Student: What surface does this minibinder cover on its target, a SigE family RNA polymerase sigma factor from Actinomycetes?

Target: MTEDDEAAFDEFLAARSTALLRTAILVCGASPHDAEDLVQNALEKIYRHWSRIRHDNPESYARKVVVNAAISVSRRRRVIQEITFARPPETPIDSPDVELRDTLLAELRRLPARMRAVLVLRYWEDLSENETAALMGCSAGTVKSQAARGLARIRARMGTLEGAWG

Starting binder: DDDDDDDDDDDDRKFMKALFAIILDEEDFREYELRFFESMIERLEEQKEEAENGDDDDQEEVLERFDRRIRRVKRLARRLEE

This is the structural model for those sequences.
Amino acid sequence: MTEDDEAAFDEFLAARSTALLRTAILVCGASPHDAEDLVQNALEKIYRHWSRIRHDNPESYARKVVVNAAISVSRRRRVIQEITFARPPETPIDSPDVELRDTLLAELRRLPARMRAVLVLRYWEDLSENETAALMGCSAGTVKSQAARGLARIRARMGTLEGAWG
Amino acid sequence: DDDDDDDDDDDDRKFMKALFAIILDEEDFREYELRFFESMIERLEEQKEEAENGDDDDQEEVLERFDRRIRRVKRLARRLEE
Repeated sequence: MTEDDEAAFDEFLAARSTALLRTAILVCGASPHDAEDLVQNALEKIYRHWSRIRHDNPESYARKVVVNAAISVSRRRRVIQEITFARPPETPIDSPDVELRDTLLAELRRLPARMRAVLVLRYWEDLSENETAALMGCSAGTVKSQAARGLARIRARMGTLEGAWG
Repeated sequence: DDDDDDDDDDDDRKFMKALFAIILDEEDFREYELRFFESMIERLEEQKEEAENGDDDDQEEVLERFDRRIRRVKRLARRLEE
């Protein structure tokens, strides 16, 4: 890898790490530790292939690596993912916003991992149905049906939560 | 029956973006960003230590690469604290 390749990777890391972390948190539905680890692993994988992918849409490649890793982590941990990403144990918990965020994250976590990934790609990353399908290795029809079903489940749960909030 | 998917998609996009924005509230998220960069620094330092224990011909260049990247990530973390 050339010096120019190294500098370009450092710029990519600086520009994209936070966005990748946000995507990982949403798709993984797991603790911040799980999202942190998978993004770091993804960045190392990106670096190993950097000279090739730097000229061939590195953001898209990185998104695919992160989303696939996040799906894998989510499937392994879905039962115990009620633990919030709000605060580490040594940080005081005193914010009402933390409770709402944890509740919404828990509702996302209830979705099957691939269905959650479709919602994140379509509506957080603003990918088209075709772009989402290409990333996930499925048909655009599958993306459309997964998005519709995921939204219906989230809206139904949010309606229940609104009733509980009163 | 018009293109119901387009109309639903626009409303659905607004709904999901609002939900995601709440989950990723910038003030609370900053602590996780900082922890993420700190963890990255720790992993880079471990990898550098492994390279220091190695015998490779390009060891000095590899160690300099780790040092540059560690410095870059430390700058990112410091900017979050500002």

Tutor: Binder helix 1 lies along a hydrophobic patch including target L26, L104, L108 and Y123. Helices 2 and 3 cover the target's N-terminal helices, which mix nonpolar and acidic side chains. All structures and binding effects here are computed from modelled interfaces, not measured. Each variant is compared with the template, the best design so far.

Student: Is complex formation favoured or disfavoured by binder mutations I22→L, Y32→H and E33→I?

Tutor: Disfavoured, the predictions say. Position 22 leaves target L100 and L104, histidine loses tyrosine's backbone hydrogen bonds to target A86 and R87, and isoleucine cannot hydrogen-bond to target T18. Any of these might contribute.

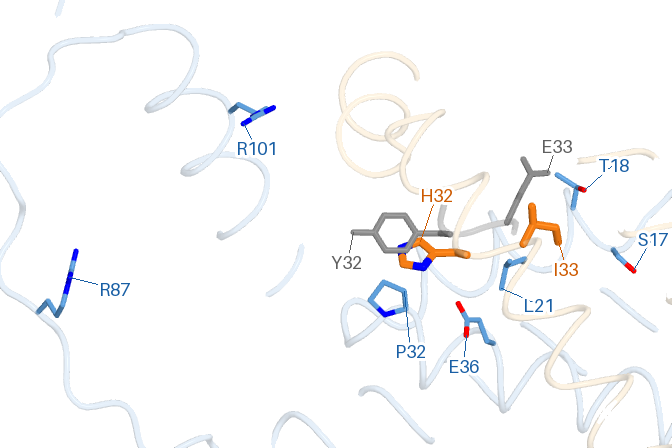
Y32→H and E33→I near target T18, P32 and E36, with old side chains gray, new ones orange and target residues blue. Only one of the repeated predictions is pictured each time, with dashes for its possible hydrogen bonds; a bond that most other predictions lack is treated as absent in the text.

Student: Would I regret ordering D11→K, D12→Y and F20→L?

Tutor: Probably; predicted binding gets worse. F20 nestles among target L26, L108, L119, V120, Y123 and W124, whereas the smaller leucine reaches only L26 and W124. Position 12 also loses its salt bridge to target R155, while K11 makes no lasting contact.

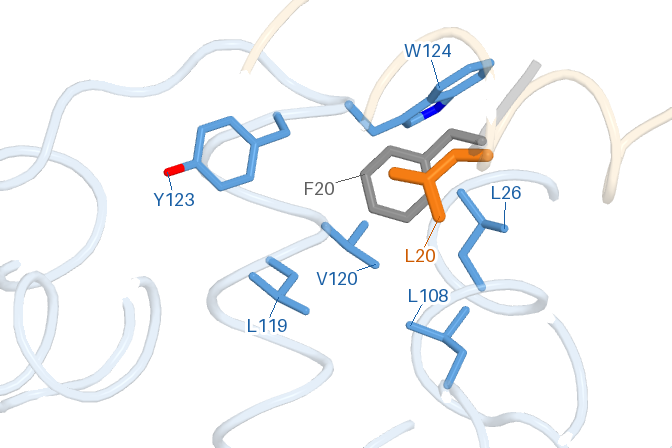
F20→L among target L26, L108 and W124.

Student: Can I order D28→A and Q47→F without worrying about losing binding?

Tutor: Yes, it is expected to hold steady. Helix 2 gives up salt bridges to target R87 and R101 and a hydrogen bond to target E44, though the new side chains still touch R101 and E44. Those polar bonds seem dispensable here.

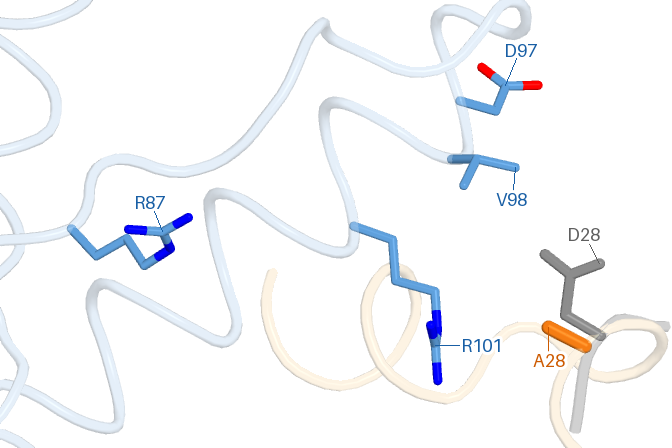
D28→A near target R87 and R101.

Student: Which way does affinity move with I23→V and E61→R?

Tutor: Upward, as modelled, so this becomes the template. Valine keeps isoleucine's contacts with target L26, L104, L105 and L108 and adds a backbone hydrogen bond to target R101. On helix 3, R61 pairs with target E3, where glutamate made no stable contact. Either could be responsible.

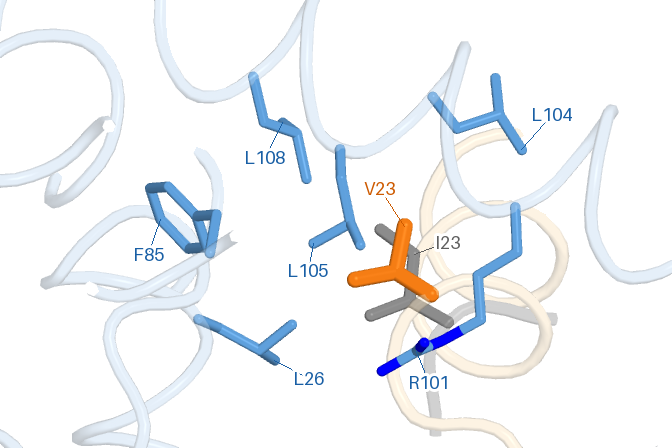
I23→V among target L26, R101, L104, L105 and L108.

Student: Should the variant with D4→E and R69→Q bind worse than the template?

Tutor: Yes, far worse by prediction. R69 forms salt bridges with target E6 and D10 and rests against F9; neutral glutamine merely grazes target Y47. Position 4 stays clear of the target, so losing the arginine is the likelier cause.

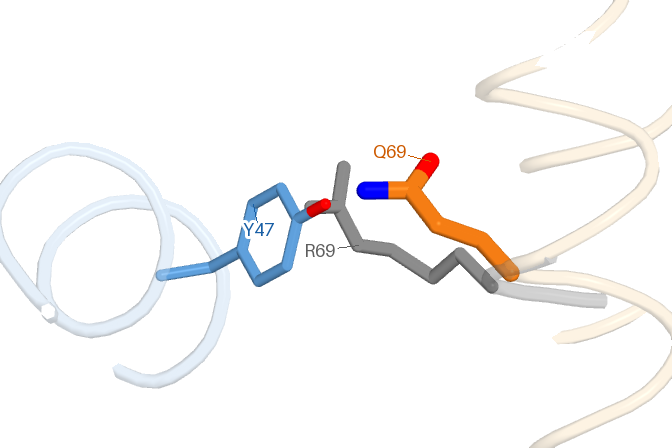
R69→Q near target Y47, with the old binder laid onto the new pose.

Student: Do D7→P, K17→R and R72→V favour or disfavour the complex?

Tutor: Neither; predicted formation is unaffected. Arginine keeps lysine's salt bridge to target D126 and hydrogen bonds to the target's Y123 and W124 backbone, and also leans on W124. Positions 7 and 72 have little or no contact either way.

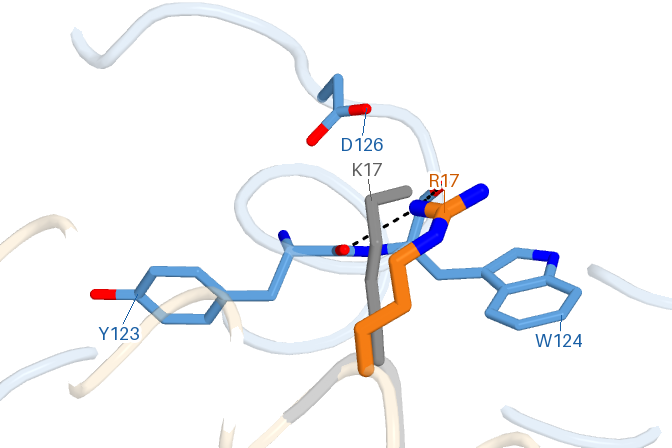
K17→R beside target Y123, W124 and D126.

Student: Are E26→Q, Y32→E and R69→A mutations I'd regret?

Tutor: Probably; computed binding gets much worse. Although Q26 reaches target R101, alanine drops the salt bridges to target E6 and D10, and E32 puts negative charge beside target E36. Suspicion again falls on losing R69, possibly compounded by repulsion.

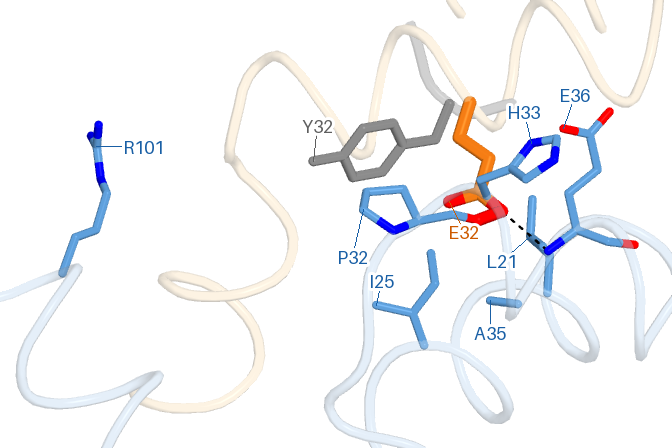
Y32→E near target P32 and E36.

Student: Can I safely order L19→A, I22→V and Q47→L?

Tutor: Yes, predicted binding holds steady. A19 lets go of target L108 and I154 but retains L104 and W165. V22 loses target W165 and gains a backbone hydrogen bond to R101, while L47 makes no lasting contact. This part of helix 1 apparently tolerates trimming.

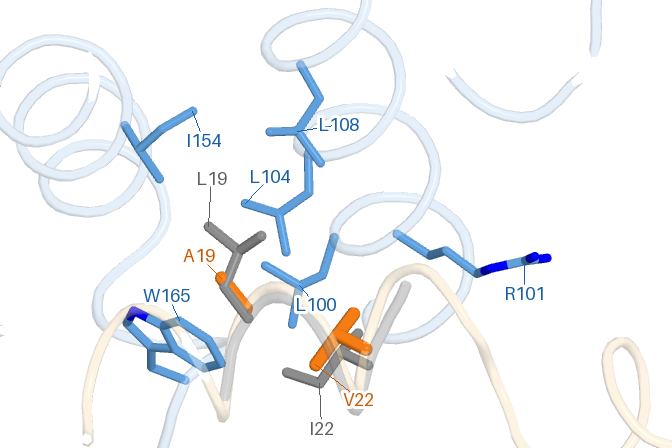
L19→A and I22→V near target R101, L104 and W165.

Student: Where does affinity go with A18→F, V23→W and F37→S?

Tutor: Sharply downward, in the model. F18 loses alanine's contact with target W165, and S37 loses phenylalanine's with target S17. Bulky W23 leaves target L104 and L105 and extends toward G29, R109 and R116. The blame cannot be apportioned.

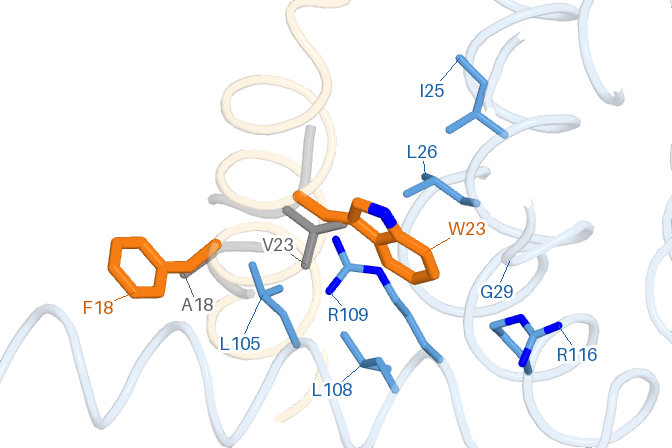
V23→W and A18→F, with target L26, L108, R109 and R116.

Student: Should L19→W with R61→T bind worse than the template?

Tutor: No, about the same is predicted. Tryptophan keeps target L104, L108 and I154, exchanging W165 for E107, so position 19 seems to accept varied sizes. Threonine loses the salt bridge to target E3, suggesting that pairing is not essential.

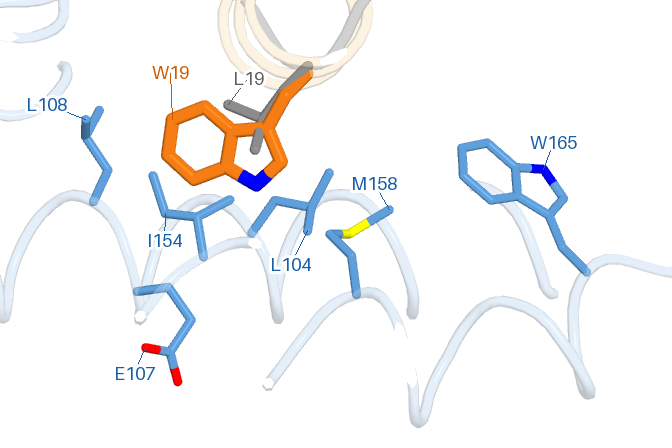
L19→W near target L104, E107, L108 and I154.

Student: Is the complex favoured or disfavoured by A18→L and F29→Y?

Tutor: Strongly disfavoured, by prediction. F29 sits against target T18, L21, R22 and I25; tyrosine keeps only I25 and shifts toward P32, perhaps because its hydroxyl fits poorly there. L18 also loses target W165, so neither mutation is isolated.

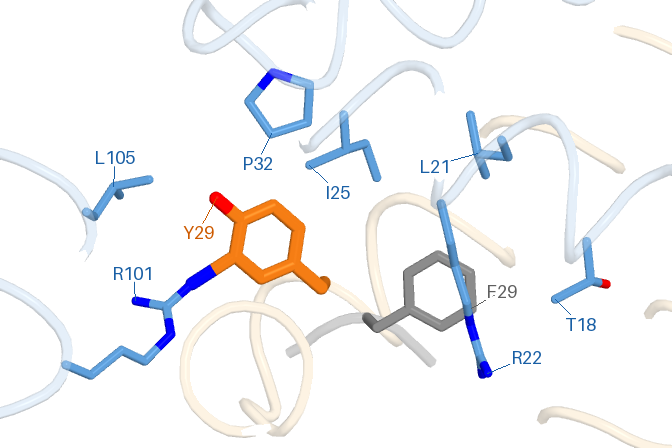
F29→Y near target T18, L21, I25 and P32.

Student: Would I regret E26→F, M40→I and V73→I?

Tutor: Probably; modelled binding gets worse. F26 finds no partner where glutamate brushed target R22. I40 keeps target L13 but loses a backbone hydrogen bond to Q40, and I73 meets the target's charged D10. Binder D28 also loses target R101. No clear cause emerges.

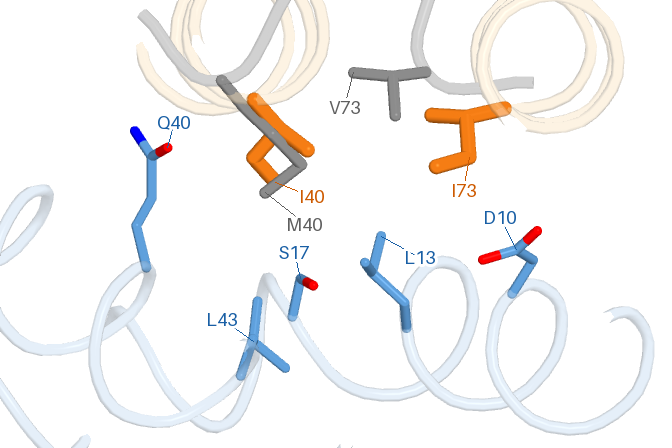
M40→I and V73→I near target D10, L13 and Q40.

Student: Can I order K17→R, Y32→I and R65→I without risking binding?

Tutor: Yes, binding is expected to improve, and this becomes the template. I32 touches target I25, P32 and E36, where tyrosine in the previous template touched only P32. R17 adds packing on target W124, while I65 gives up salt bridges to target E3 and E6 but still touches E6. Better nonpolar packing is a plausible explanation, though no single mutation can take credit.

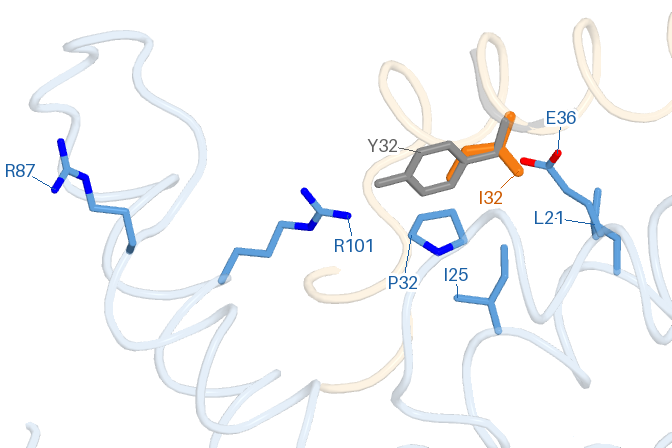
Y32→I near target I25, P32 and E36.

Student: Which direction does affinity take with D12→T, F20→L and E33→R?

Tutor: Downward, as computed. Position 12 loses its salt bridge to target R155, and position 33 its hydrogen bond to target T18. Leucine at 20 again fills less of the pocket, keeping only target L108 and W124, which strengthens the case for phenylalanine.

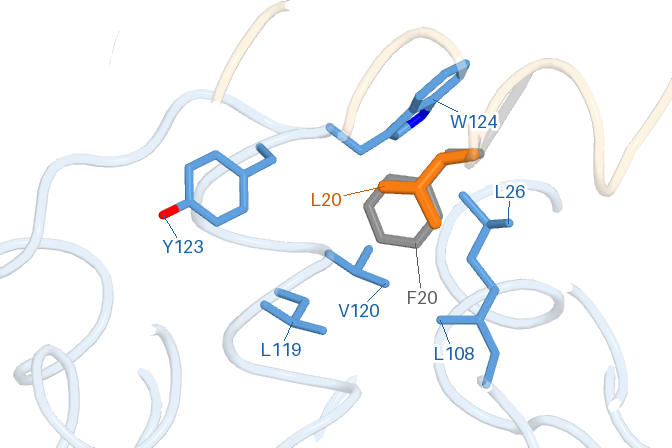
F20→L among target L108, L119, V120 and W124.

Student: Should R17→K with E26→D bind worse than the template?

Tutor: Yes, worse is predicted, although both preserve charge. Lysine keeps target D126 but loses the packing and backbone hydrogen bond at W124. The shorter aspartate loses the salt bridge E26 makes with target R22 in this template. Reach may matter at either position.

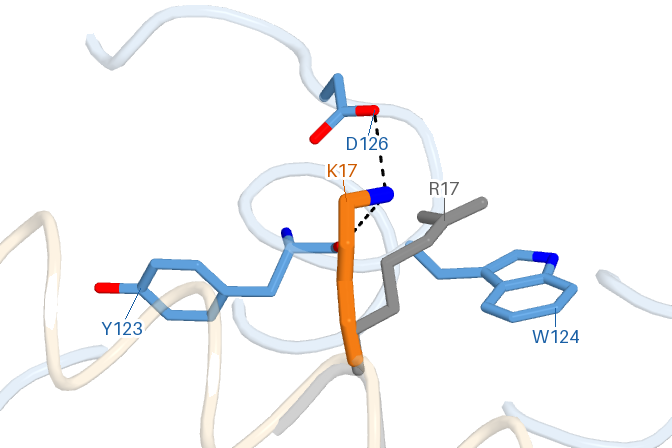
R17→K beside target Y123, W124 and D126.

Student: Do D9→E and I32→R favour or disfavour complex formation?

Tutor: Neither, according to the predictions. E9 gains a salt bridge to target R122. R32 still packs against target I25 and P32 and pairs with E36, but binder R35 loses its own bridge to E36, so gains and losses may cancel.

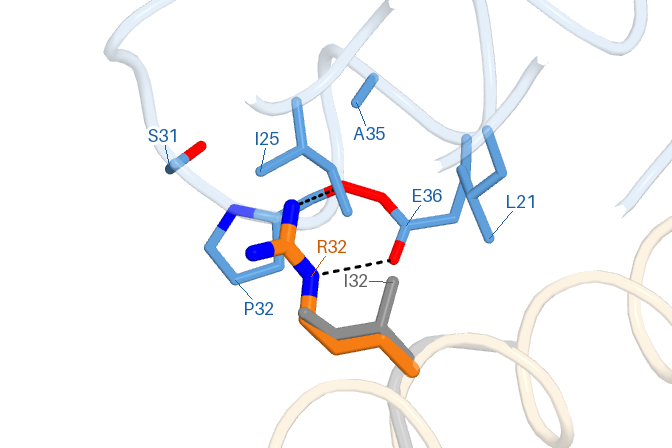
I32→R near target I25, P32 and E36.

Student: Might I regret ordering D12→F, R17→Y and V23→W?

Tutor: Not really; predicted binding is unchanged. F12 trades the salt bridge with target R155 for packing on R155 and M158. Y17 loses its polar bonds but stays on target W124. W23 again reaches target R109 and R116, this time retaining L105. New packing may offset the lost bonds, and tryptophan at 23 is evidently not always harmful.

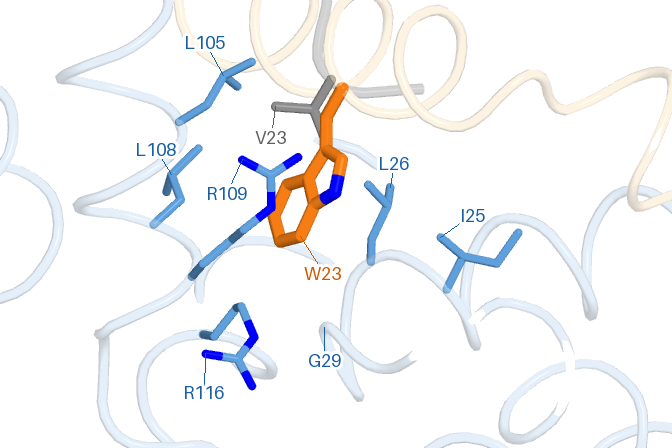
V23→W near target L105, L108, R109 and R116.

Student: Can I order D12→N, A18→Q and A21→N without losing binding?

Tutor: Yes, it should hold steady in the model. N12 keeps target Y123 and L151 and hydrogen-bonds to R155, so charge seems optional there. Q18 and N21 only skim target W165 and W124, respectively.

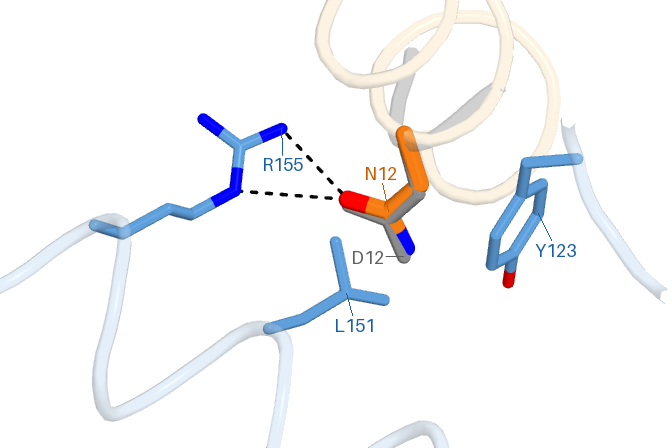
D12→N beside target Y123, L151 and R155.

Student: Which design comes out best overall?

Tutor: The one carrying K17→R, I23→V, Y32→I, E61→R and R65→I. It is predicted to bind better than the start, with a confidently modelled interface.

Final binder: DDDDDDDDDDDDRKFMRALFAIVLDEEDFREIELRFFESMIERLEEQKEEAENGDDDDQERVLEIFDRRIRRVKRLARRLEE

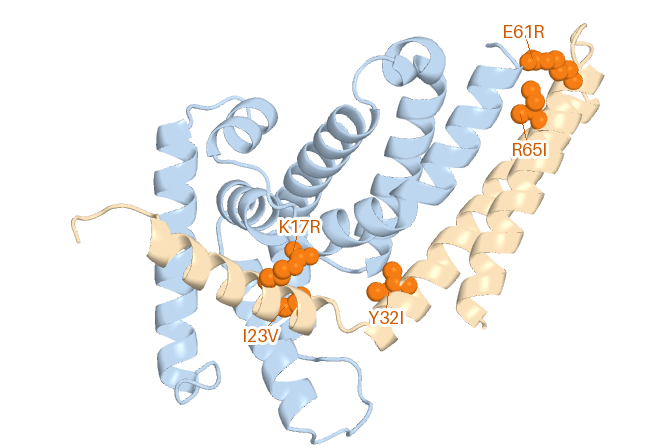
The final complex, with the target pale blue, the binder pale orange and side chains that differ from the start as orange spheres.

Student: So what does this target want from a binder?

Tutor: The predictions favour a hydrophobic face on helix 1, with F15, M16, V23 and L24 around a full-sized F20 in the pocket by target L108 and W124. Binder R17 suits the edge, pairing with target D126 and lying on W124. On helix 2, they favour F29 and F36 against target L21, E33 bonding to target T18, and isoleucine or arginine at 32 reaching target I25 and P32. On helix 3, they favour positively charged R69 facing target E6 and D10. Binder positions 12, 19 and 47 appear more forgiving.

Avoid neutralising R69, shrinking F20 to leucine, and, more tentatively, tyrosine at 29, large hydrophobic residues at 18 or an acid at 32. Each appears only in variants predicted to bind worse, though always alongside other mutations.